# A minibinder for an HNH nuclease domain-containing protein from Pararhodobacter oceanensis

Target sequence: MVLRKSIPARRGSGQRQRRHAMLTQQRLRAVLRYDPTTGQFTWARGLRAGRIAGTIHDSRGSLKVSIDGKRYPLHRLAWFWMTGLMPRWNIEHIDGVRSNNRWANLREGDRAQKRDHRTPYAEPTGRRGVVRIGDHFEALIVAEDGVLNLGRFSTAKAAESAISGRLRTVVSDSL

Starting binder, 74 residues: MTEEEEIDEYLKKIVRKLKSKLEETGQEDKIKELARRLLKHIKKYGGDLYEIKYEIVKFMKDNGLGFYFAEVMQ

Modelled complex:
Amino acid sequence: MVLRKSIPARRGSGQRQRRHAMLTQQRLRAVLRYDPTTGQFTWARGLRAGRIAGTIHDSRGSLKVSIDGKRYPLHRLAWFWMTGLMPRWNIEHIDGVRSNNRWANLREGDRAQKRDHRTPYAEPTGRRGVVRIGDHFEALIVAEDGVLNLGRFSTAKAAESAISGRLRTVVSDSL
Amino acid sequence: MTEEEEIDEYLKKIVRKLKSKLEETGQEDKIKELARRLLKHIKKYGGDLYEIKYEIVKFMKDNGLGFYFAEVMQ
């Protein structure tokens, strides 16, 4: 099983990319500018270039914008703009003012309130990245573009140790 | 380069850039804390690189490095 549904290959074949592909940070930065010190978004190109982006979605003052036919809350786009990670959980305004999208005013909300949960490693075995297959366990490292299978193990503990050991070695070698 | 090498090198690049930024900003004393947080996080969430990258983001925000995400994470 892969992290995301396979989208037909489009590179090198002359086929156009699907318009429903996930918004990338690169695409976001191509269409909008975000000023983390003021919280303001402006259009980066086109006839609207330089104009303030975002409209109030509800009476509470939350701001949203449309990109490629989808509407996005600006505070989530601010997080994505800054970090390159689309949040799997709510992003909260520290001061409670929903239009104040300054970077210093944004924080992770309660992780139990994730809005867009798509984690295939959620624990059927109670261990992250360990999947029971019949009478054995497989150890997976899950990345944005795919899944790396580290092999088969007779116990869940052995599979988890393989995952943790691999990643700990990488981190330790870097520091 | 194999898929395994690509994942290792990708994560190494991020961690090395963060270490370098800590050194440049006079926060060398935070390198041990970074190691501790990442290793603890790997034990808890080990099979999901998104969660490791998220811990890096949180560490950076906690330590005043929030304007360097593009430099470190790309």
């Amino acid at each position: 099983m892969v992290l995301r549904k396979s989208i037909p290959a489009r590179r090198g074949s002359g086929q156009r990319q699907r318009r429903h592909a996930m918004l990338t940070q690169q695409r976001l930065r191509a269409v909008l500018r975000y000023d983390p010190t003021t919280g303001q978004f402006t259009w980066a190109r086109g006839l609207r270039a330089g104009r303030i982006a975002g409209t109030i979605h509800d009476s509470r003052g939350s701001l949203k914008v449309s990109i490629d036919g989808k509407r996005y809350p600006l505070h989530r786009l601010a997080w994505f703009w800054m970090t390159g990670l689309m949040p799997r959980w709510n992003i909260e305004h520290i001061d409670g003012v929903r239009s104040n999208n300054r970077w210093a005013n944004l924080r992770e909300g309660d992780r139990a309130q994730k809005r867009d949960h798509r984690t295939p490693y959620a624990e059927p075995t109670g261990r992250r990245g360990v999947v029971r297959i019949g009478d054995h366990f497989e150890a997976l490292i899950v990345a944005e573009d795919g899944v790396l299978n580290l092999g088969r193990f007779s116990t869940a503990k052995a599979a988890e140790s393989a995952i943790s050991g691999r990643l700990r070695t990488v981190v330790s070698d870097s520091l | 380069m194999t898929e395994e090498e690509e994942i290792d090198e990708y994560l190494k690049k991020i961690v090395r850039k963060l270490k370098s930024k800590l050194e440049e900003t006079g926060q060398e004393d935070k390198i041990k804390e970074l190691a501790r947080r990442l290793l603890k996080h790997i034990k808890k969430y080990g099979g999901d690189l998104y969660e490791i990258k998220y811990e890096i983001v949180k560490f950076m925000k906690d330590n005043g490095l929030g304007f360097y995400f593009a430099e470190v994470m790309q």

In the starting complex, binder helices 1 and 2 lay against the target's C-terminal helix and tail, around Arg166 to Leu175. The turn into binder helix 3 met the target strand carrying Val142, while helices 3 and 4 covered target Trp79, Thr83, Arg88 and Trp103.

All structures and binding effects were computed with a model, not measured. Each design was built on the best one so far, called the parent sequence.

## The turn between binder helices 2 and 3

The complex with the binder bearing Lys44→Met was likely no different in stability from that with the parent sequence. Lys44, in helix 2, had no steady target contact. Met44 made a backbone hydrogen bond to target Arg128, which requires no particular side chain. The edit was not kept.

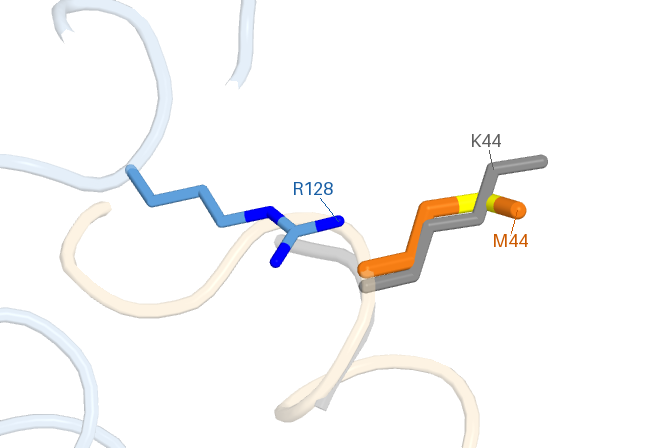
Lys44→Met near target Arg128, with the old side chain gray, the new one orange and target residues blue. These views use one predicted model apiece and draw its polar contacts as dashes; some don't hold up in repeat predictions, and the text doesn't count them.

Computationally, the binder carrying Leu49→Phe, Ile52→Tyr and Gln74→Ser bound very unfavorably compared with the parent sequence. In helix 3, Phe49 retained leucine's contacts and added target Leu167, but Tyr52 lost isoleucine's packing on that same residue. At the binder's end, Ser74 lost a hydrogen bond to target Gln25. The blame could not be assigned to one edit, and all were dropped.

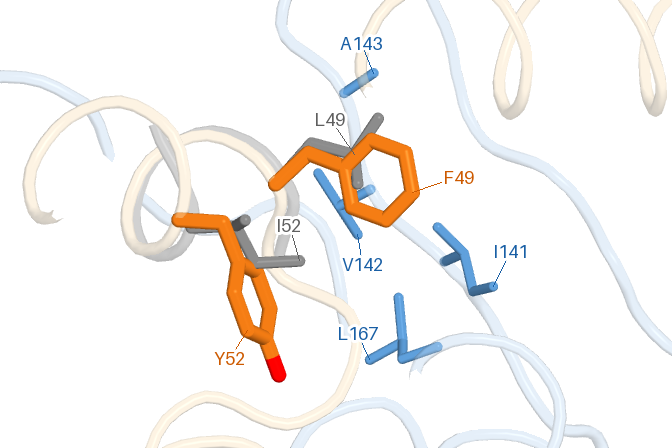
Leu49→Phe and Ile52→Tyr with target Ile141, Val142, Ala143 and Leu167.

The Leu49→Phe change alone was predicted to hurt binding, though less severely. Like leucine, Phe49 packed on target Ile141 and Ala143 and formed a backbone hydrogen bond with Val142. It also reached target Leu167, while binder Ile52 lost that contact, suggesting that the bulky ring crowded out its neighbor. Leu49 stayed.

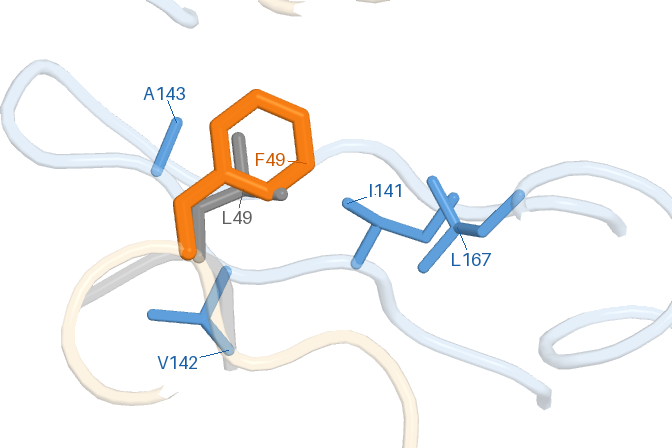
Leu49→Phe with target Ile141, Val142, Ala143 and Leu167.

## Binder helix 1 and the central loop

What Arg16→Glu did in the model was leave binding about as it was. Both side chains at this helix 1 position packed on target Ser174, so their charge apparently mattered little. Arg16 was retained.

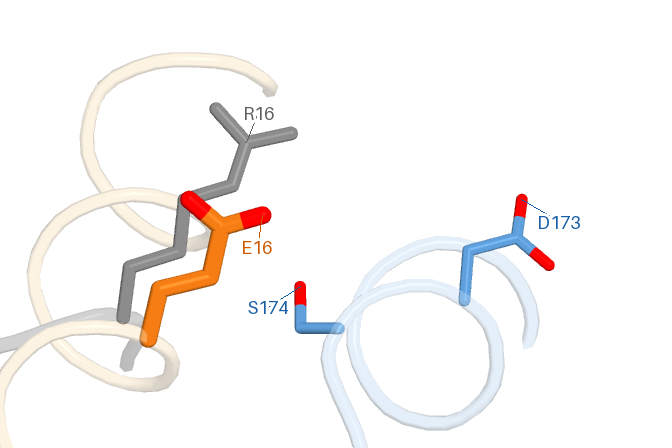
Arg16→Glu beside target Asp173 and Ser174.

By the model's reckoning, the variant with Lys19→Glu, Gly46→Asp and Phe69→Leu was a far weaker binder than the parent sequence. Lys19 in helix 1 had packed on target Leu175, and Phe69 in helix 4 on Met82, Thr83 and Trp103. Gly46, in the loop after helix 2, had only grazed target Arg128, Ile163 and Leu167. The variant could not be placed reliably, leaving the cause unresolved, and it was discarded.

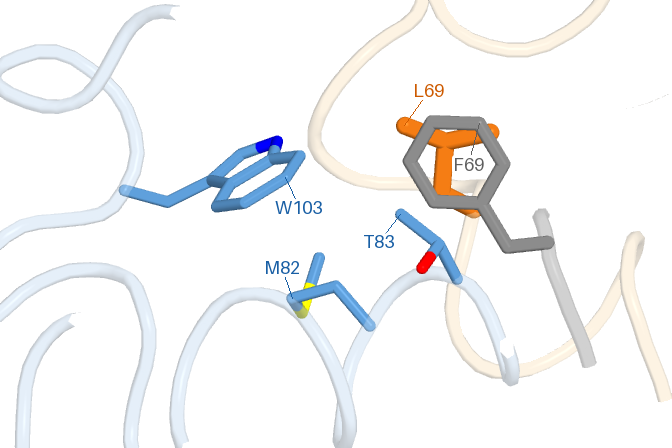
Phe69→Leu with target Met82, Thr83 and Trp103.

The binder with Leu49→Gly was expected to bind much less avidly than the parent sequence. No reliable complex emerged. Glycine removed the side chain that had packed on target Ile141 and Ala143, and may also have loosened the backbone that paired with Val142. With phenylalanine also disfavored, the position seemed to need a medium-sized hydrophobic residue, and Leu49 remained.

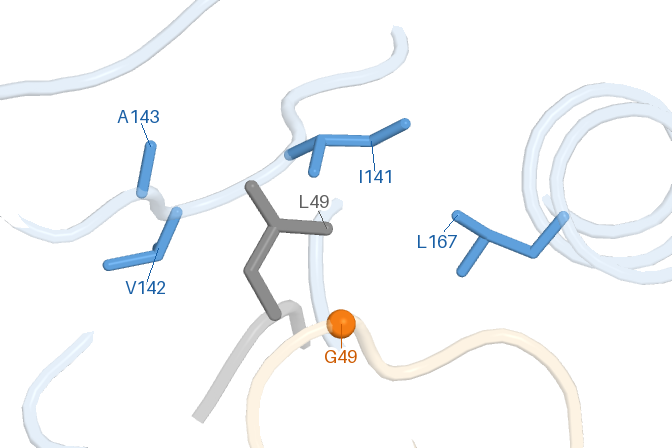
Leu49→Gly with target Ile141, Val142, Ala143 and Leu167.

The complex with the binder bearing Gly46→Met was likely far looser than with the parent sequence. Where glycine had made only glancing contacts, methionine packed on target Glu160, and binder Glu4 lost its backbone hydrogen bond to target Arg166. The loop may have depended on glycine's small size or backbone freedom, which would also fit the earlier design containing Asp46. The edit was rejected.

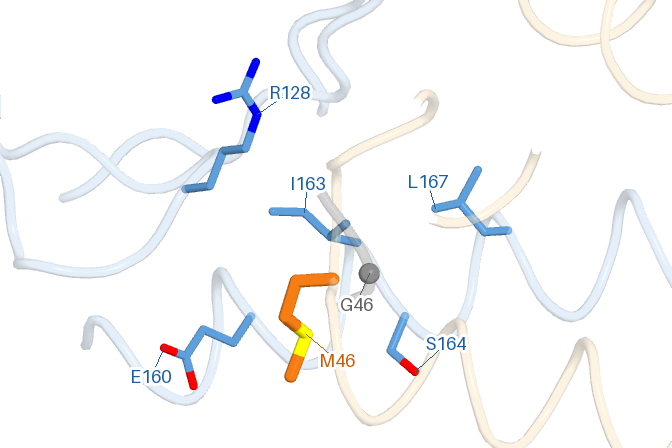
Gly46→Met among target Arg128, Glu160, Ile163, Ser164 and Leu167.

## The target's tail and arginines

Computationally, the binder carrying Ala35→Val bound unfavorably compared with the parent sequence. Alanine in helix 2 had just brushed target Leu175, and valine packed against it. However, binder Val15 lost Leu175 and binder Ile42 lost target Arg168, so the added bulk may have displaced existing packing. Ala35 stayed.

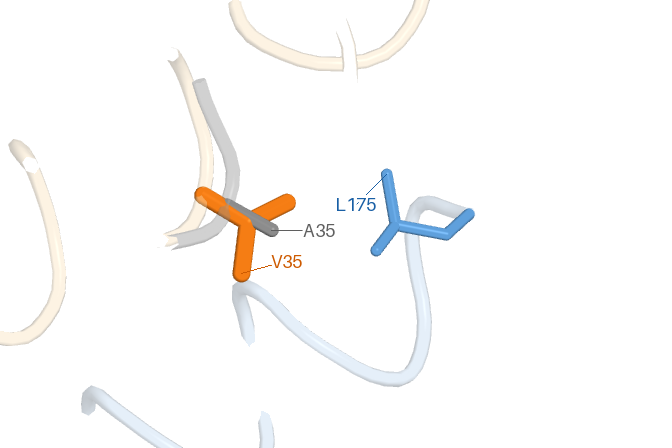
Ala35→Val next to target Leu175.

The Glu51→Lys change was predicted to hurt binding. Glu51 in helix 3 had formed salt bridges with target Arg88 and Arg111, whereas lysine merely grazed His117. The binder shifted, and its Glu4 lost contact with target Arg166. Putting a positive charge among arginines probably replaced attraction with repulsion, and the edit was dropped.

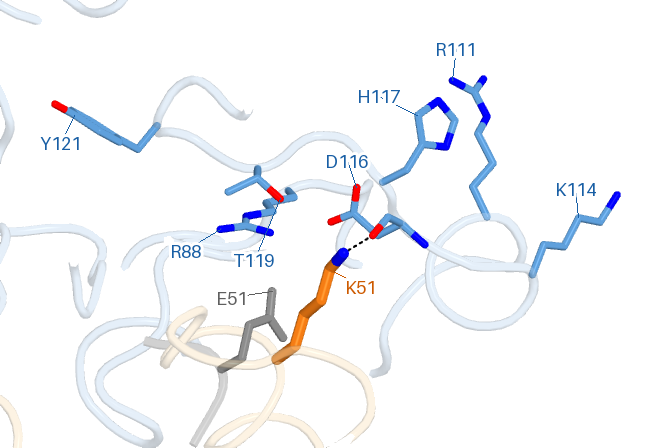
Glu51→Lys with target residues including Arg88, Arg111 and His117.

What Asp8→Ile did in the model was boost binding. Asp8 in helix 1 had formed a salt bridge with target Arg166 and packed on Val170. Isoleucine gave up the salt bridge but packed on Leu148, Arg166 and Val170, while binder Ile7 gained target Ala143, Gly146 and Val147. Hydrophobic coverage apparently outweighed an ion pair here. This design became the parent sequence.

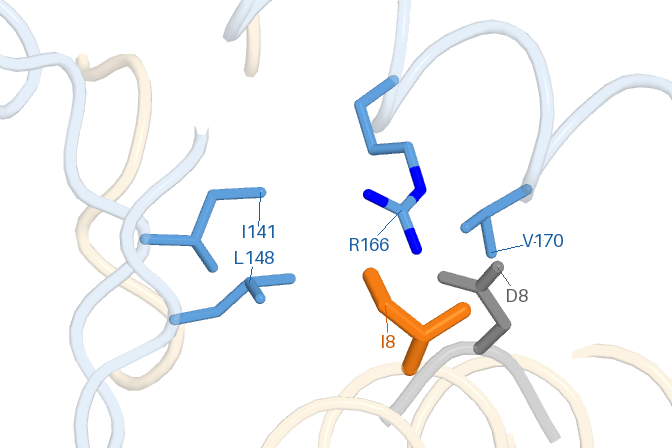
Asp8→Ile with target Ile141, Leu148, Arg166 and Val170.

By the model's reckoning, the Lys19→His variant was a weaker binder than the parent sequence. Lysine had both packed on target Leu175 and hydrogen-bonded to its backbone. Histidine kept only the packing, and binder Ile31 lost Leu175 too. The long, positively charged lysine probably suited the end of the target chain better, and it was retained.

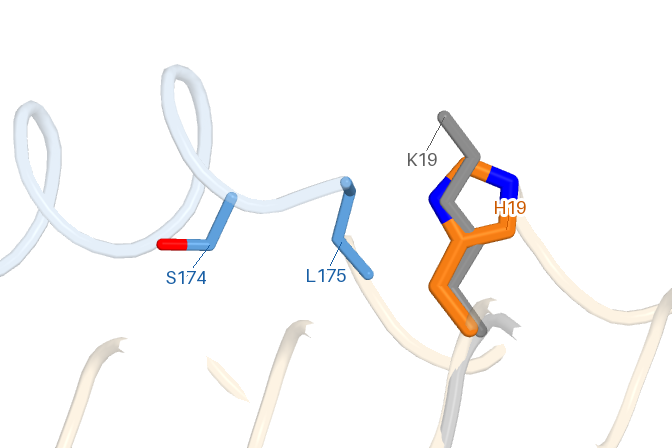
Lys19→His beside target Ser174 and Leu175.

## The tryptophan face and the interface edges

The binder with Lys43→Arg, Asp48→His and Lys61→Arg was expected to bind far less avidly than the parent sequence. Lys43 in helix 2 had scarcely reached target Arg128, but loop residue Asp48 had formed a salt bridge with Arg88. Lys61 in helix 3 had packed on target Trp79 and Trp103 and hydrogen-bonded to the Leu106 backbone. The variant had no dependable placement. Losing the acid at position 48 was a plausible but untested cause, and none of the edits was kept.

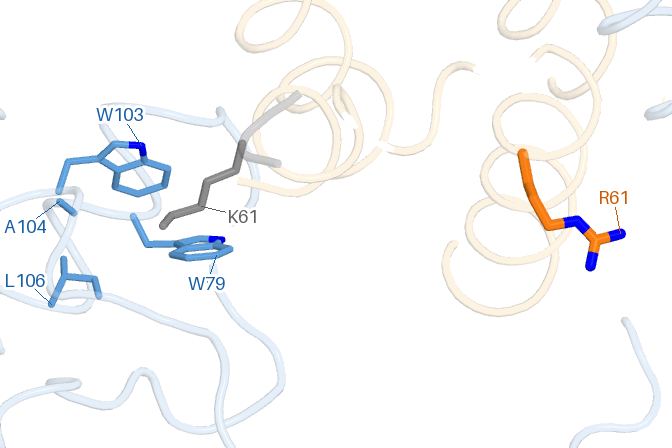
Lys61→Arg, laid onto the parent sequence's pose, with target Trp79, Trp103, Ala104 and Leu106.

The complex with the binder bearing Phe69→Leu was likely about as tight as with the parent sequence. Leucine packed on the same target residues, Met82, Thr83 and Trp103, so an aromatic ring seemed unnecessary. This also pointed toward Lys19→Glu or Gly46→Asp in the earlier three-edit loss, although the parent sequence had since changed. The edit was not carried forward.

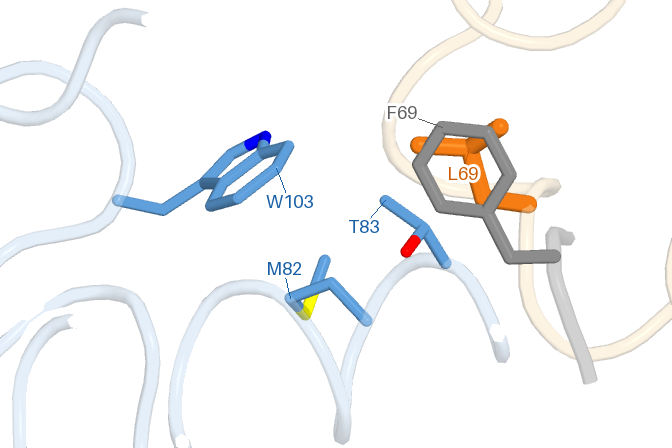
Phe69→Leu against target Met82, Thr83 and Trp103.

Computationally, the binder carrying Ile7→Val, Lys43→Trp and Gly47→Leu bound unfavorably compared with the parent sequence. Val7 lost isoleucine's packing on target Ala143 and Gly146 through Leu148, and Leu47 lost the loop's backbone hydrogen bonds to target Arg128 and Val142. The binder shifted, with Trp43 landing on target Leu85 and Ile8 leaving target Leu148 and Arg166. The edits' effects could not be separated, and all were discarded.

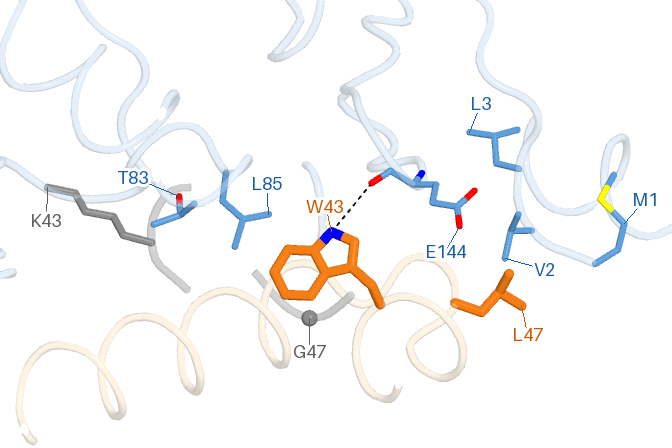
Gly47→Leu and Lys43→Trp, with the old binder laid onto the new pose, and target residues including Thr83, Leu85 and Glu144.

The Phe69→Ile change was predicted to help binding. Isoleucine kept target Thr83 and Trp103 but lost Met82. Elsewhere, binder Lys12 and Arg16 gained contacts with target Asp173, and Leu49 packed on target Val142, while some other packing was lost. Since leucine had been neutral, branching close to the backbone may have mattered more than size, although the local contacts did not explain the gain. This design became the parent sequence.

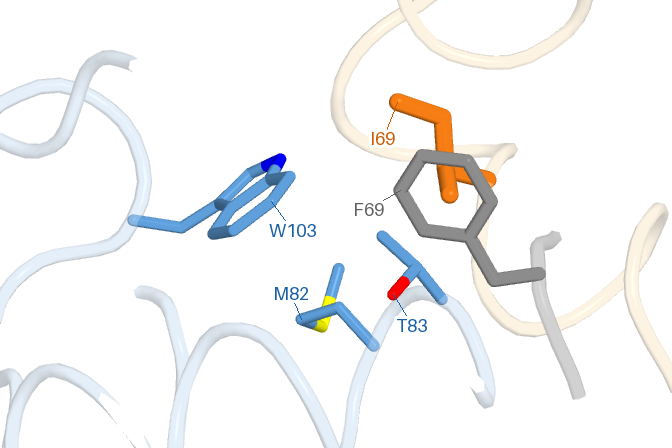
Phe69→Ile with target Met82, Thr83 and Trp103.

What Glu4→Asp, Tyr45→Lys and Met73→Pro did together in the model was sharply reduce binding. Glu4 had packed on target Leu148, Tyr45 had grazed Arg111 and Arg128, and Met73 had packed on Thr83. None of the replacements held a steady contact. Proline may have disturbed the end of helix 4, where binder Ala70 lost its backbone hydrogen bond with target Met82, but no edit was tested alone. All were dropped.

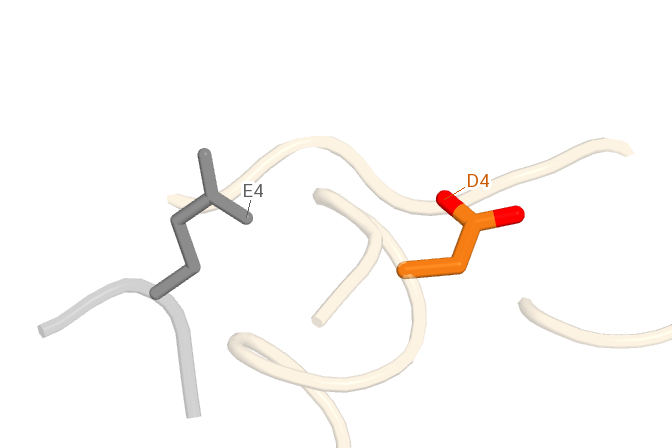
Glu4→Asp, with the old binder laid onto the new pose and no target residue close enough to draw.

By the model's reckoning, the variant with Tyr54→Leu, Lys58→Arg and Ile69→Val was a stronger binder than the parent sequence. In helix 3, Leu54 kept tyrosine's packing on target Trp79, Leu85, Trp89 and Glu108 but lost the hydrogen bond to Glu108. Arg58 formed a salt bridge with that glutamate, which lysine had hardly reached, despite lying near the like charge of target Arg111. Val69 packed on target Met82 as well as Thr83 and Trp103. Arg58 may have taken over tyrosine's polar role, but the gain belonged to the group, and all three edits were kept.

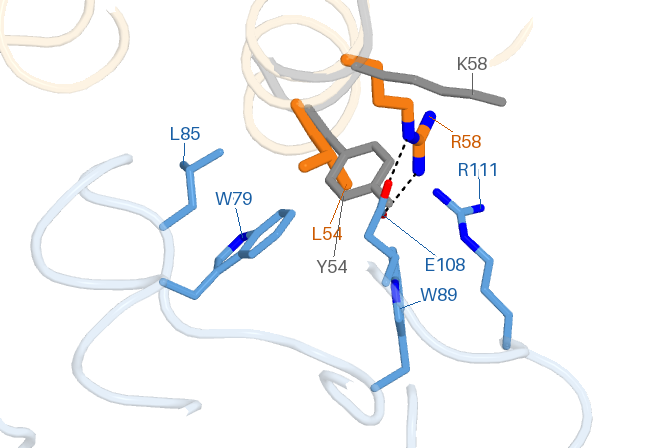
Tyr54→Leu and Lys58→Arg with target Trp79, Leu85, Trp89, Glu108 and Arg111.

## The full interface

The best design carried Asp8→Ile, Tyr54→Leu, Lys58→Arg and Phe69→Val. Its interface was modelled with confidence, and it was predicted to bind far better than the starting binder.

Final sequence: MTEEEEIIEYLKKIVRKLKSKLEETGQEDKIKELARRLLKHIKKYGGDLYEIKLEIVRFMKDNGLGFYVAEVMQ

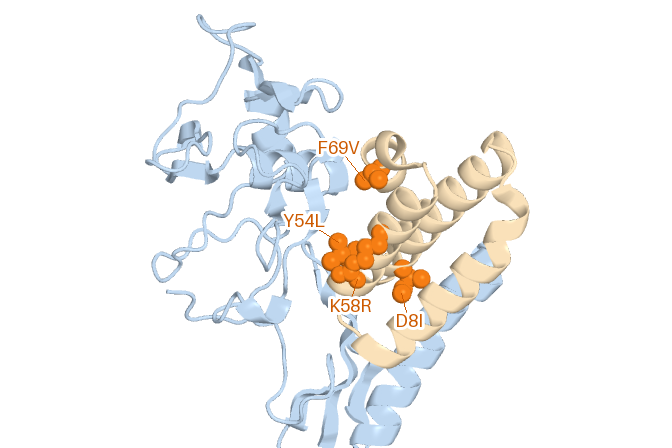
The whole final complex, with the target pale blue, the binder pale orange and side chains that differ from the start as orange spheres.

## What the target wants

The predictions favored aliphatic side chains on the hydrophobic patches: binder Ile7 and Ile8 around target Leu148, Leu49 against target Ile141 and Ala143, and isoleucine or valine at binder position 69 against target Thr83 and Trp103. Binder Leu54 on the tryptophan face and Arg58 beside target Glu108 were supported only in combination with Val69.

They also favored keeping acids at binder positions 48 and 51, facing target Arg88 and its neighboring arginines, and Lys19 at the target's tail. Glycine was the best-supported choice at binder positions 46 and 47, in the loop that paired with target Val142. The evidence for Gly47 and Asp48 came only from designs with several edits.

The changes to avoid, on these predictions, were extra bulk at binder positions 35, 46 and 49, removal of the Leu49 side chain, and a positive charge at position 51. A new contact alone was a poor guide, since several larger side chains gained one while existing contacts were lost.